# Designing a minibinder against a Rhodococcus DUF732 domain

The target is a DUF732 domain-containing protein from unclassified Rhodococcus, possibly just one domain of the full sequence. DUF stands for "domain of unknown function". The binder is a 94-residue minibinder. Everything below, structures and binding outcomes alike, was predicted by models, and experiments might show something different.

Target sequence: MSVTTAPPLLDERGERLKEALGEAGLASGLTDGTVLAVARGLCDQVAAGVPEERILDTVRPIATYAASVSGTALSGDDAARRFVETTVGSYC

Starting design: SELDFEEIDAEFKRLSKRLPRKEWVKVVKKKLEKLKRKIKDRAKRNKVLKKLYNLIEELLRELDRWANSDDWDFFVAFFRAILRNIAEKIAENQ

The predicted pose of the binder on its target:
Amino acid sequence: MSVTTAPPLLDERGERLKEALGEAGLASGLTDGTVLAVARGLCDQVAAGVPEERILDTVRPIATYAASVSGTALSGDDAARRFVETTVGSYC
Amino acid sequence: SELDFEEIDAEFKRLSKRLPRKEWVKVVKKKLEKLKRKIKDRAKRNKVLKKLYNLIEELLRELDRWANSDDWDFFVAFFRAILRNIAEKIAENQ
């Protein structure tokens, strides 16, 4: 498995995240650009020590949407938590 | 349609550096209301558009609260990514 050269939509790291989000029931409805932009922002917030509650509140709308499009039966809070945990574990 | 969004996205980024936060939110809410109206009737018959409609409504509810964010640059970048996703999915579901 090799990293594609520019300009790919996602590099190897981003492809792994998209796959992990898919397995978590949170990838449908998200474009590659959205996945990447959200992930980079979340990693920066975690590294900066932003309180988890604030991060979860920010992510809740997009996570709720992704779970809904994917047919995943999660509350908005649970979707946000799963989204952040998946992103931190697979991308950050 | 994607070209049109690129101009809007660049404008929102630039305005986030120049406008008071409340004014930026006001401008962005106008865009979200326009998108919501554009898809309202089709959302009755299209599951993806219905879910995008609901996402837009949730964003409209959250924007005033987010204007008080300690990390404004993060909020702006995050919102712009979500807005791009919305625009692209609307275009895909014509």

## Starting design and how it sat

The starting design was modelled with two helices, 3 and 4, lying against the target, joined by a loop that also came close. On helix 3, the binder's Lys51, Leu52 and Leu55 lined up along the target's Pro61, Ile62, Tyr65, Ser68 and Val69. Further along, Glu58, Leu59 and Trp66 rested on Pro61, with Trp66 also reaching Thr58. In the loop, the binder's Asp71 hydrogen-bonded to the target's Gln45.

On helix 4, Phe74 covered the target's Gly41, Gln45 and Thr58, while Phe78 sat against Val38, Thr58 and Val59. Ile82 met Ile62. Asn85 made hydrogen bonds around Gly29, Thr31 and Thr34, and Ala81 made one to Thr34 through its backbone. Glu88 and Lys89 touched Thr31 and Gly29.

Each round changed one or more binder residues in the best design so far. Edits were carried forward only when predicted binding became stronger.

## Helix 4 and the loop before it

Round 1 combined D70M, I82T and N85S. Predicted binding was far weaker, and the edits were dropped. Before the change, Asp70 had only a marginal contact with the target's Arg54, Ile82 packed against Ile62, and Asn85 held its hydrogen bonds near Gly29, Thr31 and Thr34. Afterwards the model could not place the binder with confidence, so no new contacts can be read. Threonine and serine are both smaller than the residues they replaced, which may have left helix 4 with too little grip, but the three edits cannot be separated.

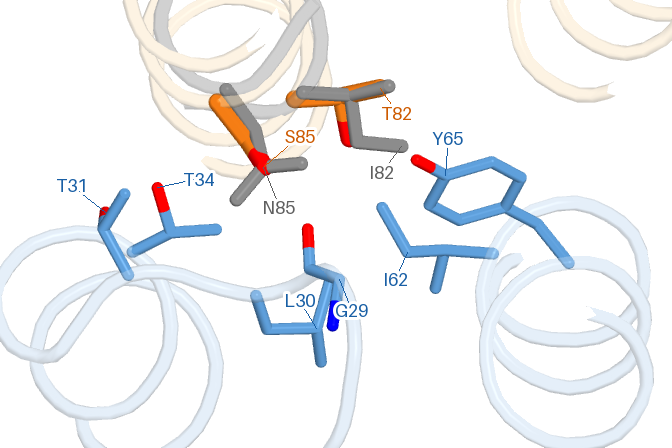
Close-up of I82T and N85S, with the old side chains in gray, the new ones in orange and the target's Gly29, Leu30, Thr31, Thr34, Ile62 and Tyr65 in blue. Here and below, any dashes link polar atoms that lie close in one sampled model; a bond that most other predictions lack is treated as absent in the text.

Round 2 tried E2L, D71S and F78L together. Predicted binding was about the same, so the starting design remained the best so far. Residue 2, in a loop, had no steady target contact with either side chain. Ser71 kept the hydrogen bond to Gln45 that Asp71 had made. Leu78 still packed on the target's Val38 and Thr58 but let go of Val59, and Trp66 lost its contact with Thr58. Leucine is nonpolar like phenylalanine, which probably helped position 78 keep most of its contacts.

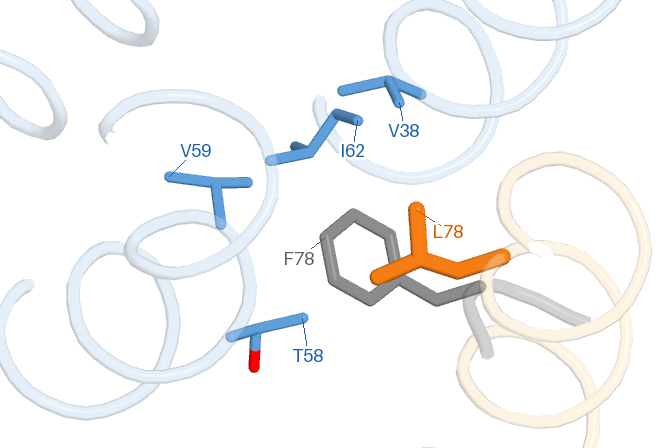
Close-up of F78L, with the target's Val38, Thr58, Val59 and Ile62 drawn.

Round 3 brought in S69Q, F74W and N85M. Predicted binding was stronger, and all three edits were carried forward. Ser69 had barely reached Arg54, whereas Gln69 hydrogen-bonded to the target's Thr58. Trp74 kept the contacts of Phe74 with Gly41, Gln45 and Thr58 and added a hydrogen bond to the backbone of Ala37. Met85 gave up the hydrogen bonds of Asn85 and packed instead on Leu30, Thr31, Thr34 and Tyr65. Elsewhere, Lys89 gained a hydrogen bond to the backbone of Gly29, Glu88 lost Thr31, and Asp71 now sat near the like-charged Asp44. The larger side chains probably covered more of the target, though the round does not show which edit mattered most.

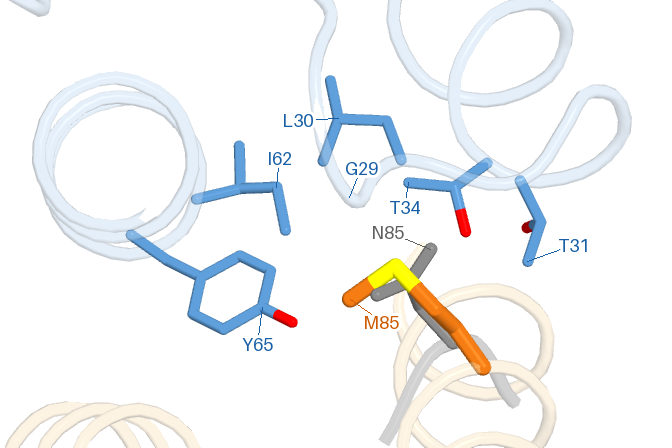
Close-up of N85M, with the target's Gly29, Leu30, Thr31, Thr34, Ile62 and Tyr65 drawn.

Round 4 paired Q69H with W74Q. This time predicted binding was weaker, and neither edit was kept. His69 exchanged the hydrogen bond to Thr58 for one to Gln45, which it also packed against. Gln74 kept only Gly41, losing Gln45, Thr58 and the hydrogen bond to Ala37's backbone. Lys89 lost its hydrogen bond to Gly29 as well. Glutamine has no broad aromatic surface to offer, a likely reason for the thinner contact at position 74, but the two edits were not tested apart.

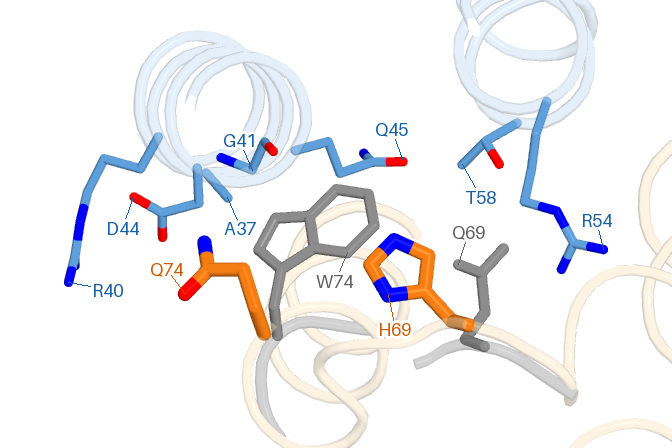
Close-up of Q69H and W74Q, with the target's Ala37, Arg40, Gly41, Asp44, Gln45, Arg54 and Thr58 drawn.

## The N-terminus, helix 3 and the connecting loop

Round 5 made a single edit, E2H. Predicted binding was about the same, leaving the best design so far in place. Neither Glu2 nor His2 had a steady contact with the target, so a change of charge and shape there had little to act on.

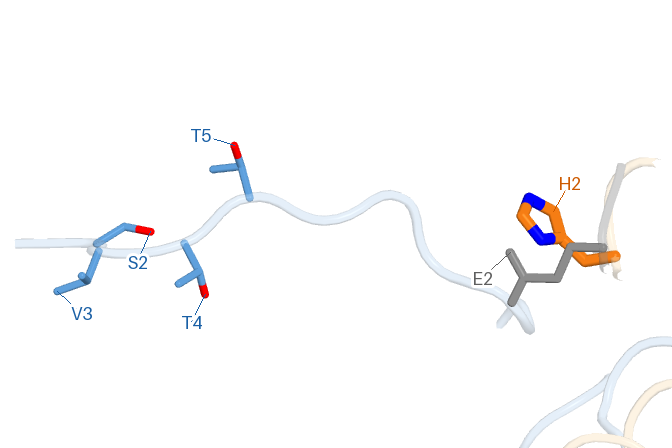
Close-up of E2H, with the target's Ser2, Val3, Thr4 and Thr5 drawn.

In round 6 the edits were K51N, on helix 3, and A81Y, on helix 4. Predicted binding was weaker, and both were discarded. Lys51 had packed on the target's Tyr65, Ser68 and Val69; the shorter Asn51 kept Tyr65 and Val69 but not Ser68. Tyr81 packed on Ala37, while the backbone hydrogen bond from position 81 to Thr34 disappeared. Asp71 also moved out of range of Asp44. The bulk of tyrosine may have disturbed the helix where it ran close to the target, but the shared outcome cannot be pinned on either edit.

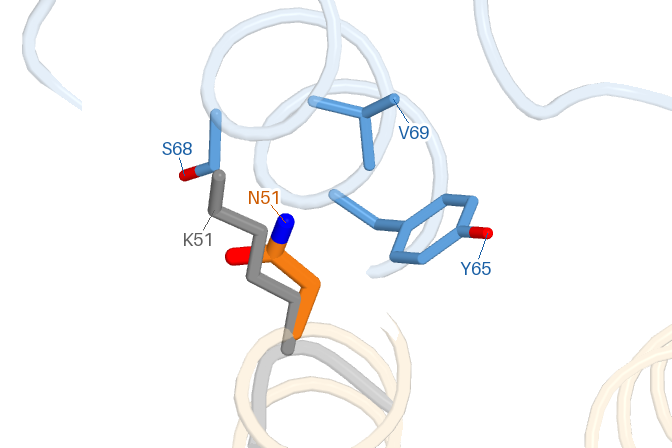
Close-up of K51N, with the target's Tyr65, Ser68 and Val69 drawn.

Round 7 joined E2Y to E58V. Predicted binding did not move appreciably, and the best design so far stood. Tyr2, like its predecessors, found no steady contact. On helix 3, Glu58 had formed a salt bridge with the target's Arg60 and packed on Pro61; Val58 kept only Pro61. Glu62 lost its own salt bridge with Arg60, and two close pairs of like charges also went, Arg65 with Arg60 and Asp71 with Asp44. Meanwhile Lys51 gained a hydrogen bond to Ser68, Trp66 gained one to Asp57, and Met85 packed on Ile62. These gains and losses may roughly have cancelled.

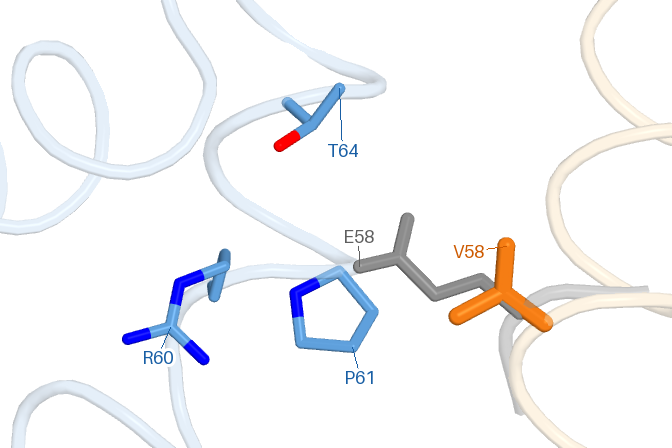
Close-up of E58V, with the target's Arg60, Pro61 and Thr64 drawn.

Round 8 tested N68Q in the connecting loop. Predicted binding was about the same, and the edit was not adopted. Asn68 had only grazed the target's Arg54, and Gln68 had no steady contact at all. With so little contact to begin with, there was probably little to lose.

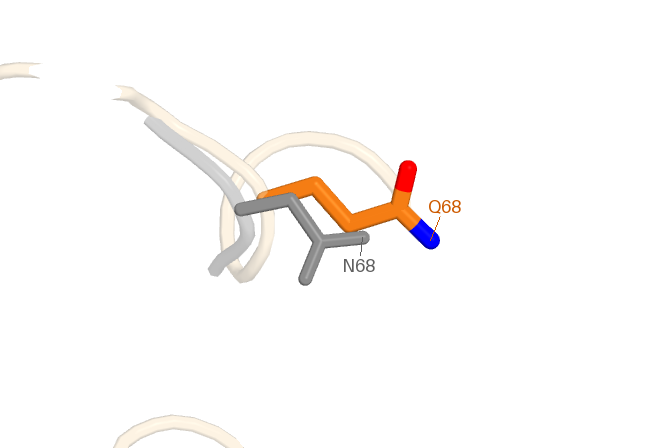
Close-up of N68Q, where no target residue is close enough to be drawn.

## Position 78 against Ala37 and Val38, and position 65 by Asp57

Round 9 returned to F78L, now on its own and in a design that already carried Gln69, Trp74 and Met85. Predicted binding was stronger, and Leu78 was carried forward. Phe78 had packed on the target's Val38 and Thr58; Leu78 kept Val38, exchanged Thr58 for Ala37, and was accompanied by a new contact from Trp74 to Leu42. A compact, nonpolar leucine probably suits the small, nonpolar Ala37 and Val38. The same edit made no clear difference in round 2, where its partners and its surroundings were different, so its benefit may depend on context.

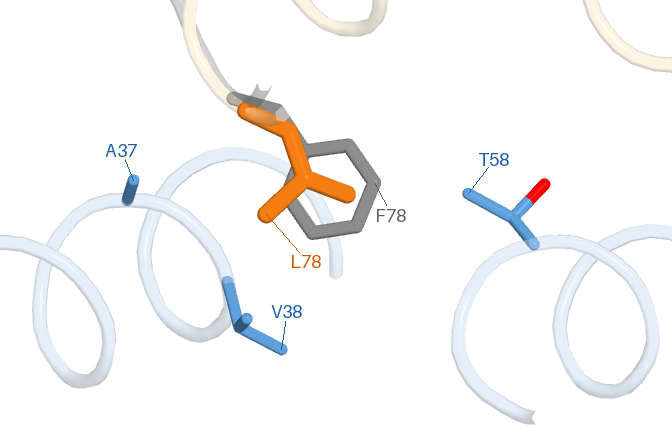
Close-up of F78L, with the target's Ala37, Val38 and Thr58 drawn.

Round 10 made the edit R65K on helix 3. Predicted binding was about the same, and Arg65 stayed. Arg65 had been close to the target's Arg60, a pairing of like charges. Lys65 remained close to Arg60 but also formed a salt bridge with Asp57. Both side chains are positively charged, so the attraction to Asp57 may have been offset by the repulsion that remained.

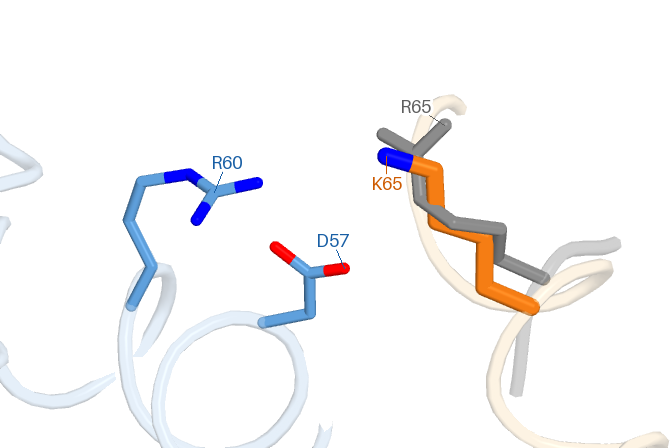
Close-up of R65K, with the target's Asp57 and Arg60 drawn.

## Helix 3 along Pro61, Ile62 and Tyr65

Round 11 combined L55F and W66L. Predicted binding was stronger, and both edits entered the best design so far. Leu55 had packed on the target's Pro61 and Tyr65; Phe55 held both and added Ile62. Leu66 kept Thr58 but gave up the contact Trp66 had with Pro61. Around them, Arg65 packed on Asp57 and hydrogen-bonded to its backbone, and Lys51 hydrogen-bonded to the backbone of Ser68. In exchange, Lys51 lost Tyr65, Leu59 lost Pro61 and Trp74 lost Leu42. Phenylalanine's larger nonpolar surface is a plausible source of the gain, but the contribution of W66L was not isolated.

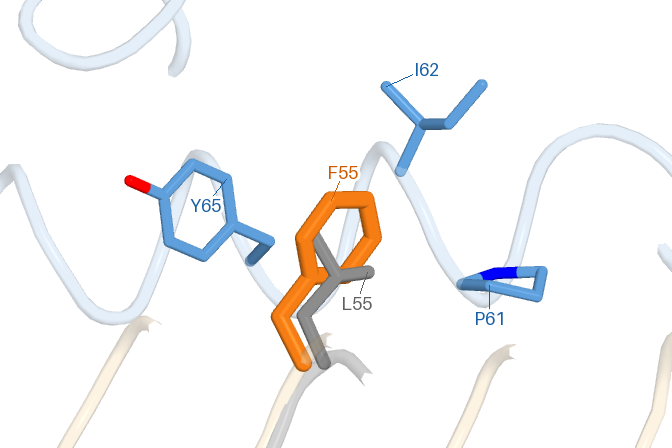
Close-up of L55F, with the target's Pro61, Ile62 and Tyr65 drawn.

Round 12 shortened one side chain with L59V. Predicted binding was about the same, and the edit was left out. Leu59 had only a marginal contact with the target's Pro61, and so did Val59. Two nonpolar residues at the fringe of the interface would be expected to behave much alike.

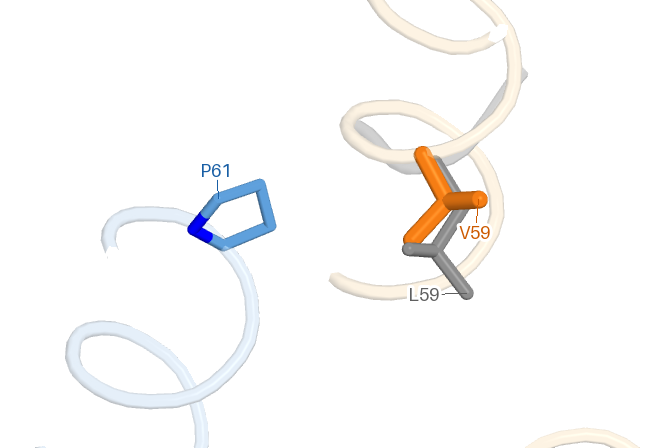
Close-up of L59V, with the target's Pro61 drawn.

Round 13 put K51Q, E58F and Q69L together. Predicted binding was weaker, and none of the three was kept. Gln51 still hydrogen-bonded to the backbone of the target's Ser68, added a hydrogen bond to its side chain, and packed on Val69 but no longer on Ser68. Phe58 widened the contact at Pro61 to include Arg60 and Thr64. Leu69 packed on Thr58 but lost the hydrogen bond that Gln69 had been making to Gln45. Trp74 gained Leu42 and Gln45, and Ala81 gained Thr34. On balance the contacts grew, so they do not explain the weaker prediction.

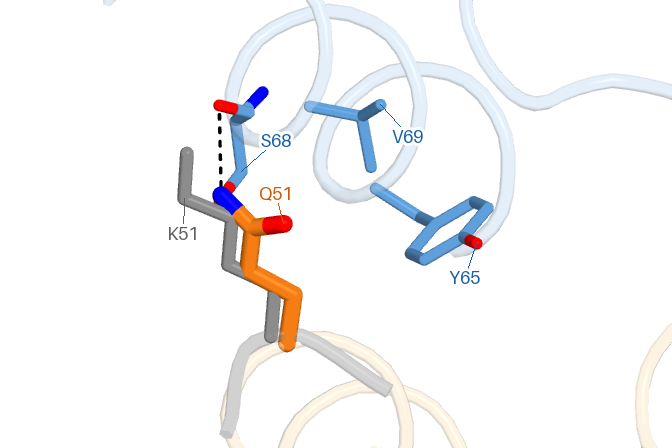
Close-up of K51Q, with the target's Tyr65, Ser68 and Val69 drawn.

## Positions 52, 58 and 65 on helix 3

Round 14 made the edits L52N and R65G. Predicted binding was weaker, and the design reverted to Leu52 and Arg65. Leu52 had packed on the target's Tyr65, whereas Asn52 made a hydrogen bond to it instead. Gly65, with no side chain, lost everything Arg65 had done at Asp57. Lys89 also came off Tyr65. Replacing a nonpolar side chain with a polar one beside an aromatic ring may have cost something, but glycine can also loosen a helix, and the pair was not split.

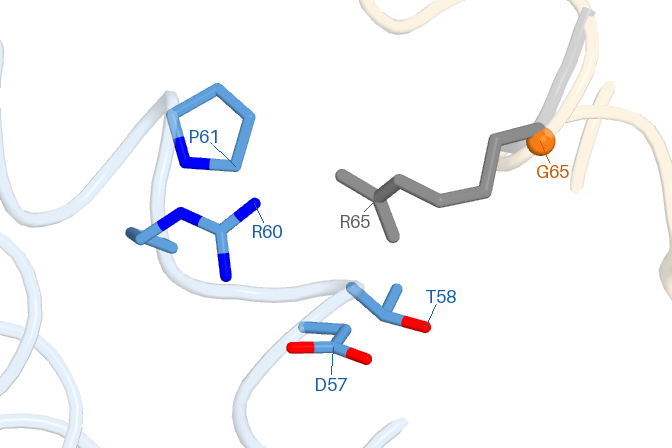
Close-up of R65G, with the target's Asp57, Thr58, Arg60 and Pro61 drawn.

Round 15 was E58S alone. Predicted binding was about the same, so Glu58 remained. Its packing on the target's Pro61 shrank to a marginal touch with the smaller Ser58. That contact probably contributed little in this design.

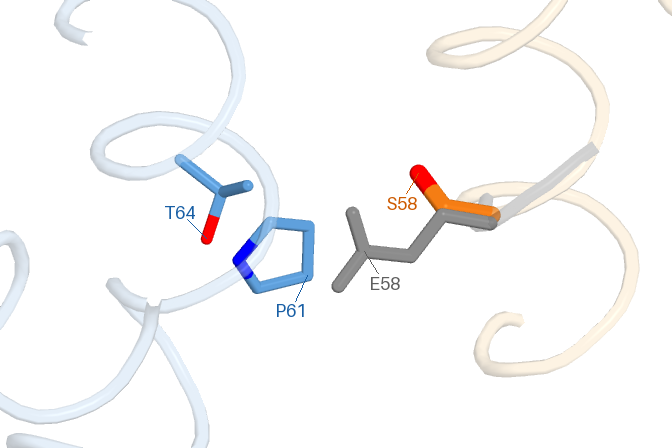
Close-up of E58S, with the target's Pro61 and Thr64 drawn.

Round 16 substituted an aromatic residue with R65Y. There was again no clear change in predicted binding, and Arg65 was retained. Tyr65 of the binder still packed on the target's Asp57 and hydrogen-bonded to it, while the like-charge pairing with Arg60 vanished. Lys89 lost its contact with the target's own Tyr65. Since tyrosine can also hydrogen-bond, it may have stood in adequately for arginine.

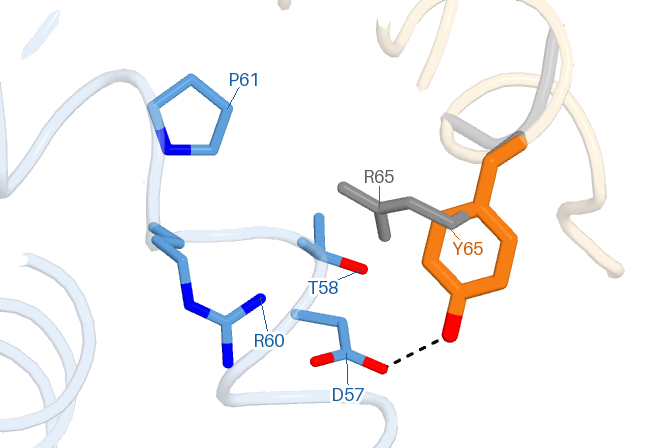
Close-up of R65Y, with the target's Asp57, Thr58, Arg60 and Pro61 drawn.

Round 17 cut position 58 back further with E58A. Predicted binding was about the same, and the edit was not taken up. Ala58 had no steady target contact, so even the touch on Pro61 was gone. This agrees with the serine result: the side chain here appeared dispensable.

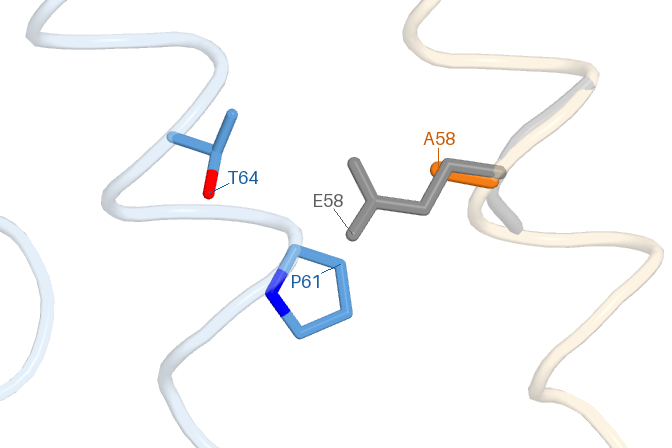
Close-up of E58A, with the target's Pro61 and Thr64 drawn.

Round 18 tried R65Q. Predicted binding was about the same, and Arg65 kept its place. Gln65 only grazed the target's Asp57, without the hydrogen bond or the packing. Losing most of the contact at position 65 was therefore tolerated, which makes L52N a likelier cause of the round 14 result, though glycine's effect on the helix remains possible.

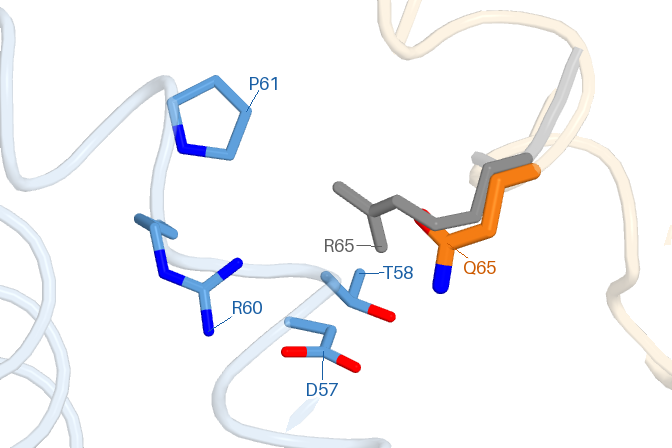
Close-up of R65Q, with the target's Asp57, Thr58, Arg60 and Pro61 drawn.

## Position 66 beside Thr58, with both helices

Round 19 grouped E58I, L66Y and E88R. Predicted binding was weaker, and the best design so far was unchanged. Ile58 packed on the target's Pro61 as Glu58 had, and position 88 had a marginal contact with Thr31 before and after. Tyr66 gained the most locally: hydrogen bonds to the backbone of Asp57 and Thr58, and packing on Pro61 as well as Thr58. Trp74 also gained Gln45. But Arg65 lost its hydrogen bond to Asp57's backbone, Leu78 lost Ala37, and Ile82 lost Ile62. The bulkier tyrosine may have gained its contacts at the expense of those neighbors, although three edits changed at once.

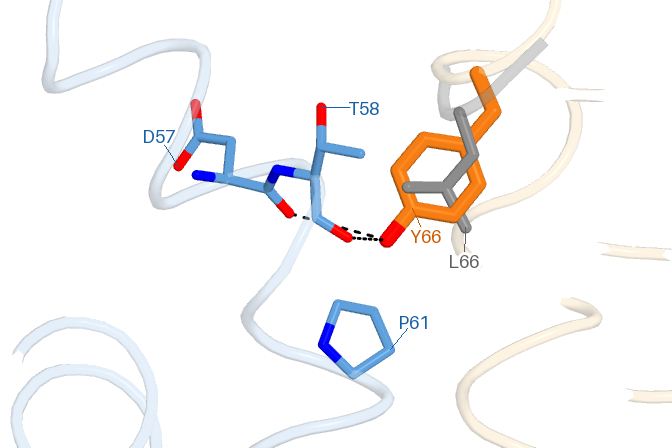
Close-up of L66Y, with the target's Asp57, Thr58 and Pro61 drawn.

## The final design

The best design overall was the one from round 11. It carried six edits relative to the start: L55F, W66L, S69Q, F74W, F78L and N85M. Its predicted binding was far stronger than that of the starting design, and the model placed it with confidence.

Final design: SELDFEEIDAEFKRLSKRLPRKEWVKVVKKKLEKLKRKIKDRAKRNKVLKKLYNFIEELLRELDRLANQDDWDWFVALFRAILRMIAEKIAENQ

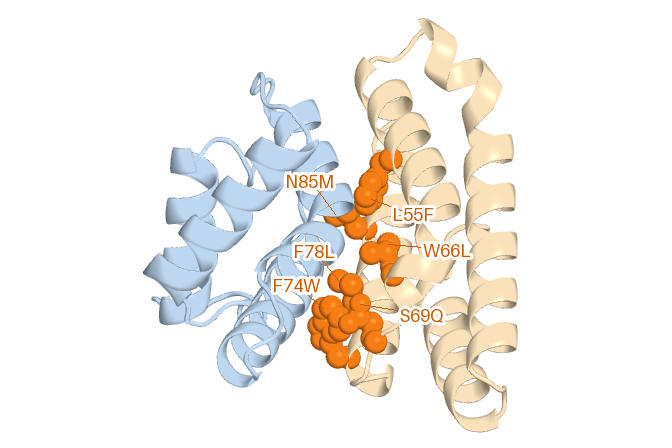
The whole final complex, with the target in pale blue, the binder in pale orange and the side chains that differ from the start shown as orange spheres.

## What this target wants from a binder

The predictions favor a mostly nonpolar face built from helices 3 and 4. On helix 3, they favor an aromatic residue at position 55, over the target's Pro61, Ile62 and Tyr65, and a nonpolar one at 52, beside Tyr65. Leucine at 66, near Thr58, is favored more cautiously, since it was tested only alongside other edits.

On helix 4, a broad aromatic at 74 suits the surface around Ala37, Gly41 and Thr58, and tryptophan was part of a favorable round. A compact leucine at 78 suits Ala37 and Val38; this is the best-isolated gain, though it appeared only once the neighboring edits were in place. A long nonpolar side chain such as methionine at 85 covers Leu30, Thr31, Thr34 and Tyr65, and Ile82 is best left nonpolar against Ile62.

Polar contacts seem to work best at the edges. Lys51 at Ser68, Gln69 at Gln45 and Lys89 at the backbone of Gly29 all belong to the final design, as does the backbone hydrogen bond from Ala81 to Thr34.

The predictions advise against small polar residues at 82 and 85, glutamine at 74, asparagine at 52 and tyrosine at 66 or 81. Each of those warnings comes from combined edits, so each is a caution and not a proven rule. Positions 2, 59 and 68 mattered little in the variants tried. Positions 58 and 65 also tolerated several single replacements, which leaves them as reasonable places to adjust other properties of the binder. Finally, more contacts did not always mean stronger predicted binding: rounds 13 and 19 both added some and still fell behind.